# Designing a minibinder for a Bacillaceae sugar phosphate isomerase

Target, the sugar phosphate isomerase: MRLGYQTNTWGGVVGHPAGVTSIKDLYYLANGSTEEALKDIAEAGYEGFEIFDGNLMQYKSNKEEFKELLEKYKLTLIGVYTGGNFIYPDVLQEELAKIEEVAAFAAELGARHLVIGGGAVRSAGILESDFEDLGKALDQVKEIAEKHGLIPTYHPHLGTTVEAPEQLDKLMPLTTIGLCPDTAHIEAGGGDPVEVVRKYADRIKYIHFKDYADGEFLPLGKGHQKFDEMISLLNEAGYDDWITVELDSYDVPKQGAEISRSFLSSFEK

Starting design, a 74-residue minibinder: MKLKDVSKEELEEIAEDVAEHLGHPPILQVLYRKFKKAAENPGKLVHKRIAKEEAEEAYEKTGNPLLKEILEKV

Modelled complex:
Amino acid sequence: MRLGYQTNTWGGVVGHPAGVTSIKDLYYLANGSTEEALKDIAEAGYEGFEIFDGNLMQYKSNKEEFKELLEKYKLTLIGVYTGGNFIYPDVLQEELAKIEEVAAFAAELGARHLVIGGGAVRSAGILESDFEDLGKALDQVKEIAEKHGLIPTYHPHLGTTVEAPEQLDKLMPLTTIGLCPDTAHIEAGGGDPVEVVRKYADRIKYIHFKDYADGEFLPLGKGHQKFDEMISLLNEAGYDDWITVELDSYDVPKQGAEISRSFLSSFEK
Amino acid sequence: MKLKDVSKEELEEIAEDVAEHLGHPPILQVLYRKFKKAAENPGKLVHKRIAKEEAEEAYEKTGNPLLKEILEKV
């Protein structure tokens, strides 16, 4: 298994103290030091990391500094997390332009994955036509990502158009983009992450592992999720890509990363 | 003030006020985009109208005081 970690734990996220939507100038942004996150991730025993688009784009005018960090900590840039509001035709082109700017820079820095989140729910609620519009927009995102040599995946999430398994079932037939499930967000959204992995195993091109119990997001092994079953299902489907651990917040981020890394040691040969 | 007369500078200020509150509710991200586009195209009433209509709907559903202030300016 190739194991990675998302840098968003370090320093908390901009704009929402409880949350998973951290937007500054329409970029996802964590407030912590990228170098501190990379140091801690490497020392915890991970081989790679995923980063928010806002934190990556801070290096746009100094990409050599970012390359030096990769070399210093011997980490692979797995991918970048980005997103947009895809069901609003009058802003879609601006969303796609931002995503292409992020994709191009991430690819230049050696990223493999482009992870696509976001999508504000309408003030009036979710319309059936929203799934058709989202699917069409995600196909355009897929074309952008593949033009830059990236593997695009849609990441369902609490508070967006697709948070529950029923909504995921409406979307996936309407788009060709791959899926990046978050195992804890699936459960928080009312789903069974084992069943989502089983159902969508051939569409999963990237995955976030996050544990869950009693309404809390937890380091791996501290919740009740059945990661052994999900790993088995991924292996049966021929999945041989990164497994990325994500934890939105923890009192000492390095300790959360270490707990999850220790838990994952039980699945290595 | 009539919507057609809202200046580029006023629209930019509105977009920056929205940006200071990005996070919740997520519809504020959409409003930021719409007001930014209106500011970039101040001679095109259609962008101002679309932004105003979205803000009206969001205010009706949330009661957010920022949206009330914005709607008084447009």

The site consists mostly of target loops, offering hydrophobic Leu26, Tyr88 and Val91 and polar Asn85 and Ser123, alongside acidic Asp90, Glu94 and Glu95. The binder approaches mainly with its second helix, with some contact from its third. Every structure and binding outcome here is computed, not measured.

## R33Y

Binder Arg33, in helix 2, lies against target Leu26, Val91 and Glu94 and forms a salt bridge with Glu95. What does tyrosine do here?

Prediction: Binding is much weaker, and no reliable pose emerges. The salt bridge is forfeited, and in this arrangement the ring apparently cannot compensate.

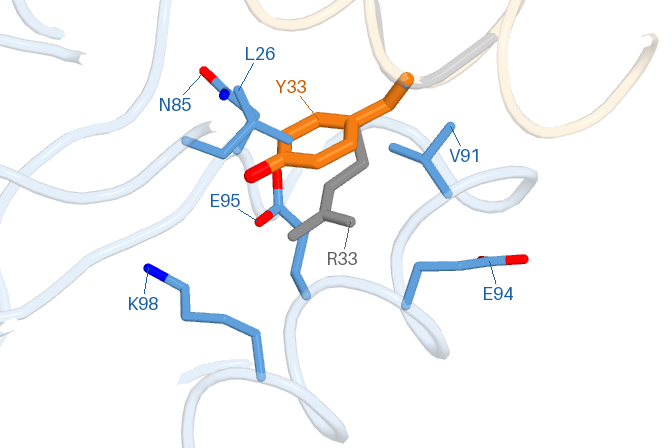
R33Y overlaid on the starting pose near target Leu26, Glu94 and Glu95, with the old side chain gray, the new one orange and target residues blue. Dashes in these pictures mark polar contacts in a single prediction; the description keeps to bonds found in a majority of the models.

## V30M/R33Y/K37R/A58P

We return to the starting design. Binder Val30 contacts target Asn85 and Tyr88, Arg33 pairs with Glu95, Lys37 bonds to Glu94 and the Asp90 backbone, and Ala58 grazes Ser123. How do four mutations fare together?

Prediction: They strongly destabilize the complex, leaving its geometry uncertain. R33Y is already damaging alone in this design, and proline may additionally disrupt helix 3.

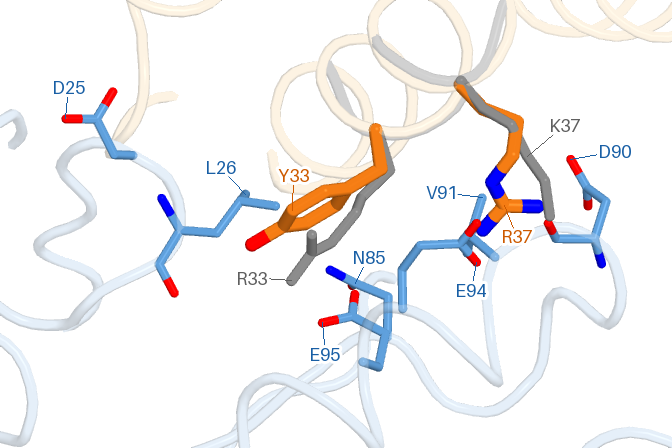
K37R and R33Y overlaid on the starting pose near target Asp90, Glu94 and Glu95.

## L22V/P26W/Q29V/E54F

Binder Leu22, in a loop, brushes target Ile23, Asp25 and Leu26. Pro26 rests on target Ala120, Gln29 touches Leu26 and hydrogen-bonds to Asn85, and Glu54 skims Tyr88 and Ser123. What follows from this more hydrophobic set?

Prediction: Expected affinity falls sharply, with no convincing docking. Valine cannot supply glutamine's hydrogen bond, and tryptophan may crowd the interface, but the effects cannot be separated.

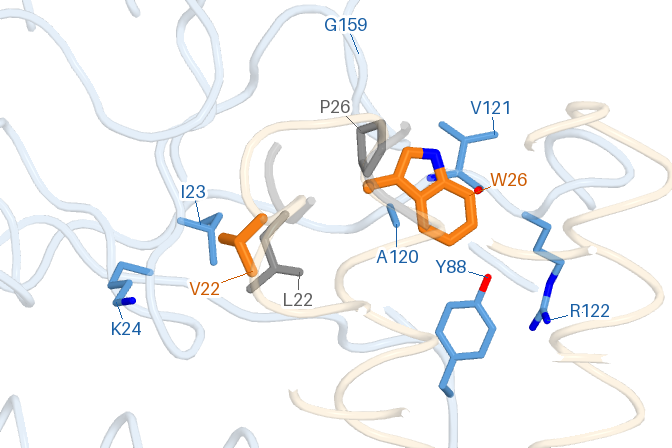
P26W and L22V overlaid on the starting pose near target Ile23, Tyr88 and Ala120.

## H47Y

Binder His47, in helix 3, has no consistent target contact. Does tyrosine make a difference?

Prediction: Binding is weaker and the pose is uncertain. The contacts do not explain why, so we keep the starting design.

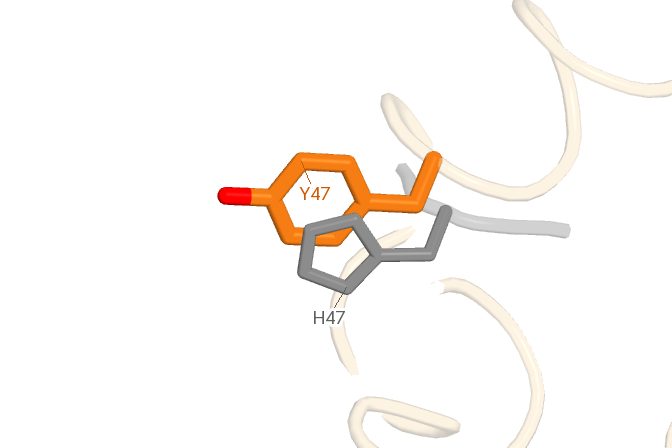
H47Y, with no target residue close enough to be drawn.

## K34F

Binder Lys34, in helix 2, forms a salt bridge with target Asp90. What happens when an aromatic ring replaces the charge?

Prediction: The mutation stabilizes the complex, giving a new best design so far. Phe34 packs against target Tyr88 and Val91, and burying these hydrophobic surfaces probably outweighs the lost ion pair.

The binder also shifts. Its Tyr32 reaches target Ile23, its Lys36 reaches Leu26, and its Arg33 comes near the like-charged Lys98. Binder His24, Pro26 and Gln29 leave target His16, Ala120 and Leu26, respectively.

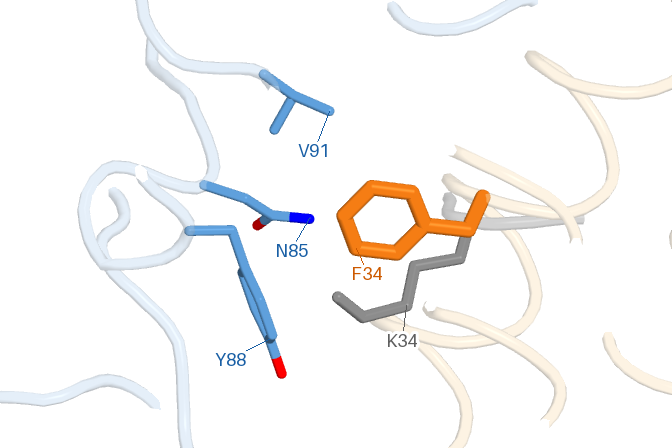
K34F near target Asn85, Tyr88 and Val91, with the old binder overlaid on the new pose.

## Y32E

With K34F carried forward, binder Tyr32 in helix 2 lies against target Ile23 and Lys24. How does glutamate compare?

Prediction: It greatly diminishes binding, and the model finds no dependable pose. Any attraction to target Lys24 seems a poor exchange for the ring's broad packing surface.

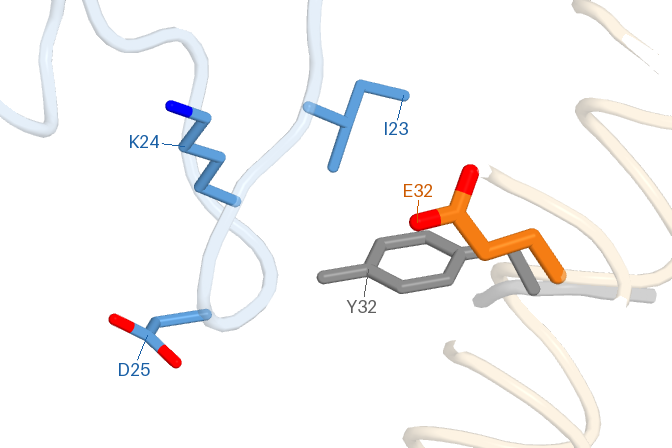
Y32E overlaid on the earlier pose near target Ile23, Lys24 and Asp25.

## K44R

Binder Lys44, in the loop before helix 3, forms a salt bridge with target Glu94. What does a different positive side chain do?

Prediction: Binding is far weaker, with the placement unresolved. Arginine could in principle make the same bridge, so the contacts leave this result unexplained.

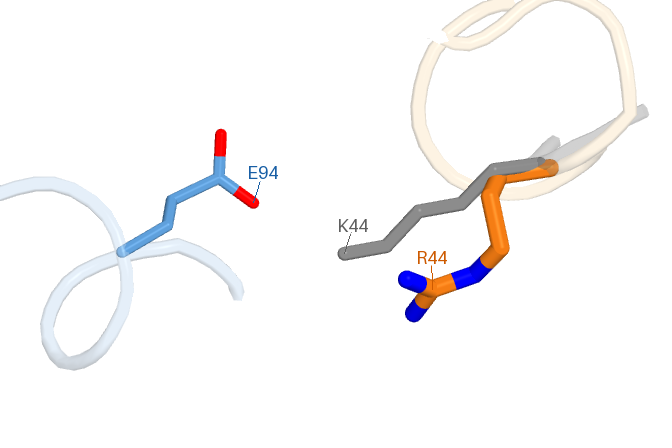
K44R overlaid on the earlier pose beside target Glu94.

## Q29E/R33K/K37E/E57A

Binder Gln29 grazes target Thr21 and Ile23, Arg33 pairs with Glu95, Lys37 touches Leu26 and bridges Glu94 and Glu95, and Glu57 contacts Ser123 and Ala124. How does the target respond to these redistributed charges?

Prediction: The complex is heavily destabilized and has no trustworthy pose. K37E sets an acid against two target glutamates, making repulsion a plausible cause, though it is not tested alone.

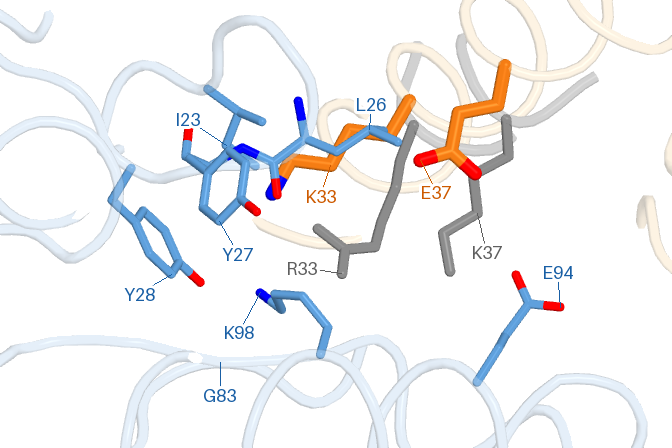
R33K and K37E overlaid on the earlier pose near target Leu26, Glu94 and Lys98.

## H24R/R33D/F34L/V46A

Binder His24 has no lasting target contact. Arg33 pairs with target Glu95, Phe34 covers Tyr88 and Val91, and Val46 also touches Val91. Where do these substitutions leave us?

Prediction: Expected affinity drops steeply, and docking is inconclusive. Aspartate may repel target Glu95, while leucine and alanine offer less surface to the hydrophobic patch.

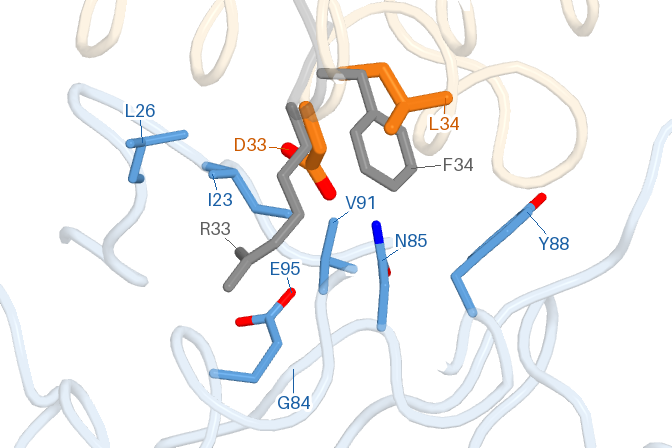
R33D and F34L overlaid on the earlier pose near target Tyr88, Val91 and Glu95.

## E57R

Binder Glu57, in helix 3, packs against target Ser123 and Ala124. What does reversing its charge do?

Prediction: Binding is essentially unchanged, and the best design so far keeps glutamate. Arg57 touches the same uncharged residues, suggesting that the sign of the charge matters little. Elsewhere, binder Lys44 loses its bridge to target Glu94.

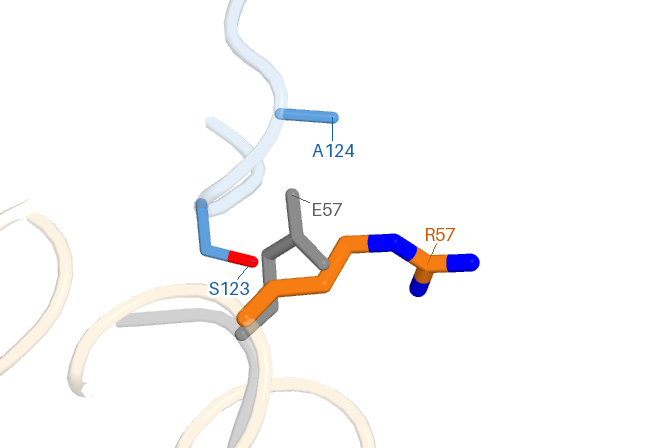
E57R beside target Ser123 and Ala124.

## P26D/Y32G/E54D/K61Q

Binder Pro26 now touches target Gly159, and Tyr32 contacts Ile23 and Lys24. Glu54 hydrogen-bonds to target Tyr88 and Ser123 and leans on Arg122, while Lys61 bonds to the Ser123 backbone. What is the combined effect?

Prediction: Binding is greatly diminished, with no credible pose. Glycine removes the ring and tends to loosen helices, and aspartate may be too short for Glu54's hydrogen bonds. Any of the four mutations could contribute.

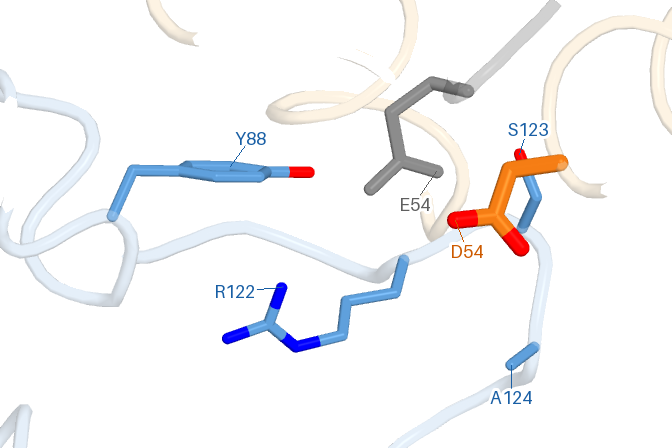
E54D overlaid on the earlier pose near target Tyr88, Arg122 and Ser123.

## I27L/V30I/R33Q/E57D

Binder Ile27 meets target Arg122 and Ser123, Val30 sits on Tyr88, Arg33 pairs with Glu95, and Glu57 touches Ser123 and Ala124. How do these mostly conservative mutations behave?

Prediction: They substantially reduce affinity, and no clear arrangement appears. Glutamine gives up the salt bridge without adding a ring, and the other changes may disturb close packing. We cannot single out one cause.

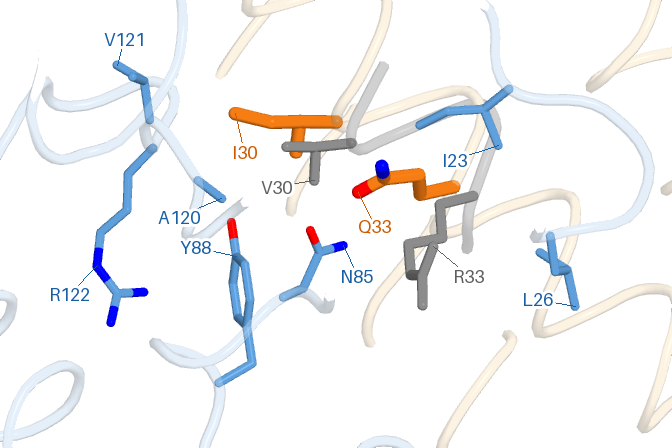
R33Q and V30I overlaid on the earlier pose near target Leu26, Asn85 and Tyr88.

## R33Y with Phe34 present

In the best design so far, binder Arg33 pairs with target Glu95 but also sits near positive Lys98. What does tyrosine do in this setting?

Prediction: It boosts binding, and we carry it forward. Tyr33 packs against target Lys24, Asp25, Leu26, Asn85 and Glu95, and hydrogen-bonds to Glu95. Binder Leu22, Phe34 and Glu40 gain contacts with target Gly15, Asn85 and Leu26, respectively, while Tyr32 leaves Ile23.

The same mutation is strongly unfavorable in the starting design, and the only sequence difference is K34F. The shifted pose probably gives the ring a place to pack, and removing arginine may relieve repulsion from target Lys98.

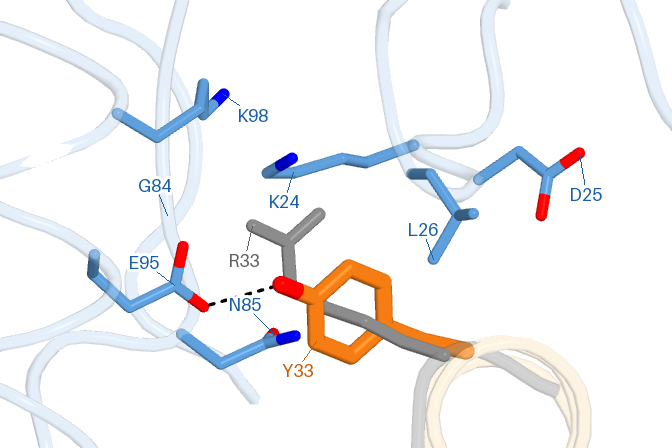
R33Y near target Leu26, Asn85, Glu95 and Lys98.

## L28R/H47Y/K48L/A58M

Binder Leu28 and Lys48 make no persistent target contacts. His47 now touches and hydrogen-bonds to target Glu94, and Ala58 grazes Ser123. What do these mutations do alongside Tyr33 and Phe34?

Prediction: Binding is stronger, and all four enter the best design so far. Arg28 packs against target Pro17 and Ala18 and bonds to the Pro17 backbone. Tyr47 contacts target Val91, Met58 rests on Ser123, and Leu48 stays off the target.

Binder Tyr32 gains target His16 and Ala18, and Glu57 gains Ala124. Binder Leu22 leaves target Gly15, while Lys36 and Lys37 lose their bridges to Asp25 and Glu94. Broader packing may outweigh these losses, but no single mutation earns the credit, and H47Y alone is unfavorable in the starting design.

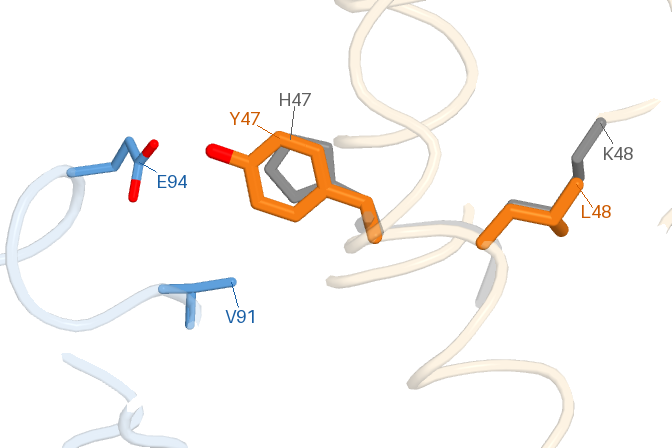
H47Y and K48L, shown with target Val91 and Glu94.

## R28Q

Binder Arg28, in helix 2, contacts target Pro17 and Ala18 and hydrogen-bonds to the Pro17 backbone. What changes with glutamine?

Prediction: Expected affinity stays about the same, and arginine is retained. Gln28 makes no stable target contact, so arginine's interactions appear dispensable.

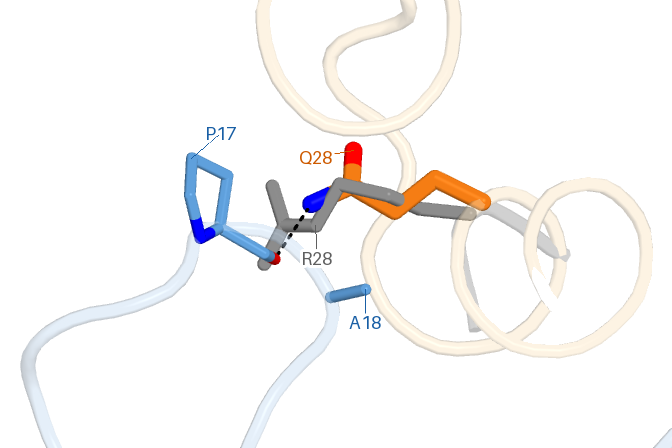
R28Q near target Pro17 and Ala18.

## The final design

The best design overall carries L28R/R33Y/F34 in helix 2, the phenylalanine coming from K34F, and H47Y/K48L/A58M in helix 3. Its predicted binding is much stronger than the starting design's, and its interface is modelled with confidence.

Final sequence: MKLKDVSKEELEEIAEDVAEHLGHPPIRQVLYYFFKKAAENPGKLVYLRIAKEEAEEMYEKTGNPLLKEILEKV

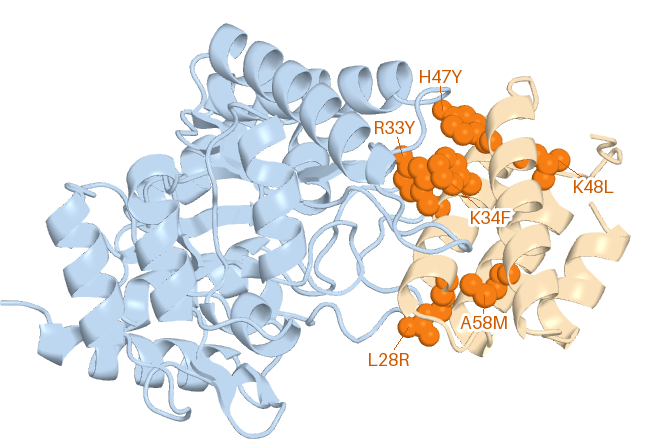
The final complex, with the target pale blue, the binder pale orange and side chains that differ from the start as orange spheres.

## What this target wants

The predictions favor neighboring aromatic residues on binder helix 2. Phe34 covers target Asn85, Tyr88 and Val91, and with it in place, Tyr33 packs against Leu26 and Asn85 while hydrogen-bonding to Glu95. Binder Tyr32 adds a ring against target His16, Ala18 and Thr21.

Around them, the models favor hydrophobic binder residues at 30 and 50 against target Tyr88, and at 46 and 47 against Val91. Binder Glu54 hydrogen-bonds to target Tyr88 and Ser123, while Lys44 and Arg49 pair with Glu94 and Asp90. Most of these supporting roles are not tested individually. Binder position 28 tolerates arginine or glutamine, and position 57 glutamate or arginine.

The predictions argue against glutamate at binder position 32, arginine at 44, and tyrosine at 33 with lysine still at 34. More tentatively, they discourage acids at binder positions 33 and 37, near target Glu94 and Glu95, and smaller side chains over the Tyr88 and Val91 patch.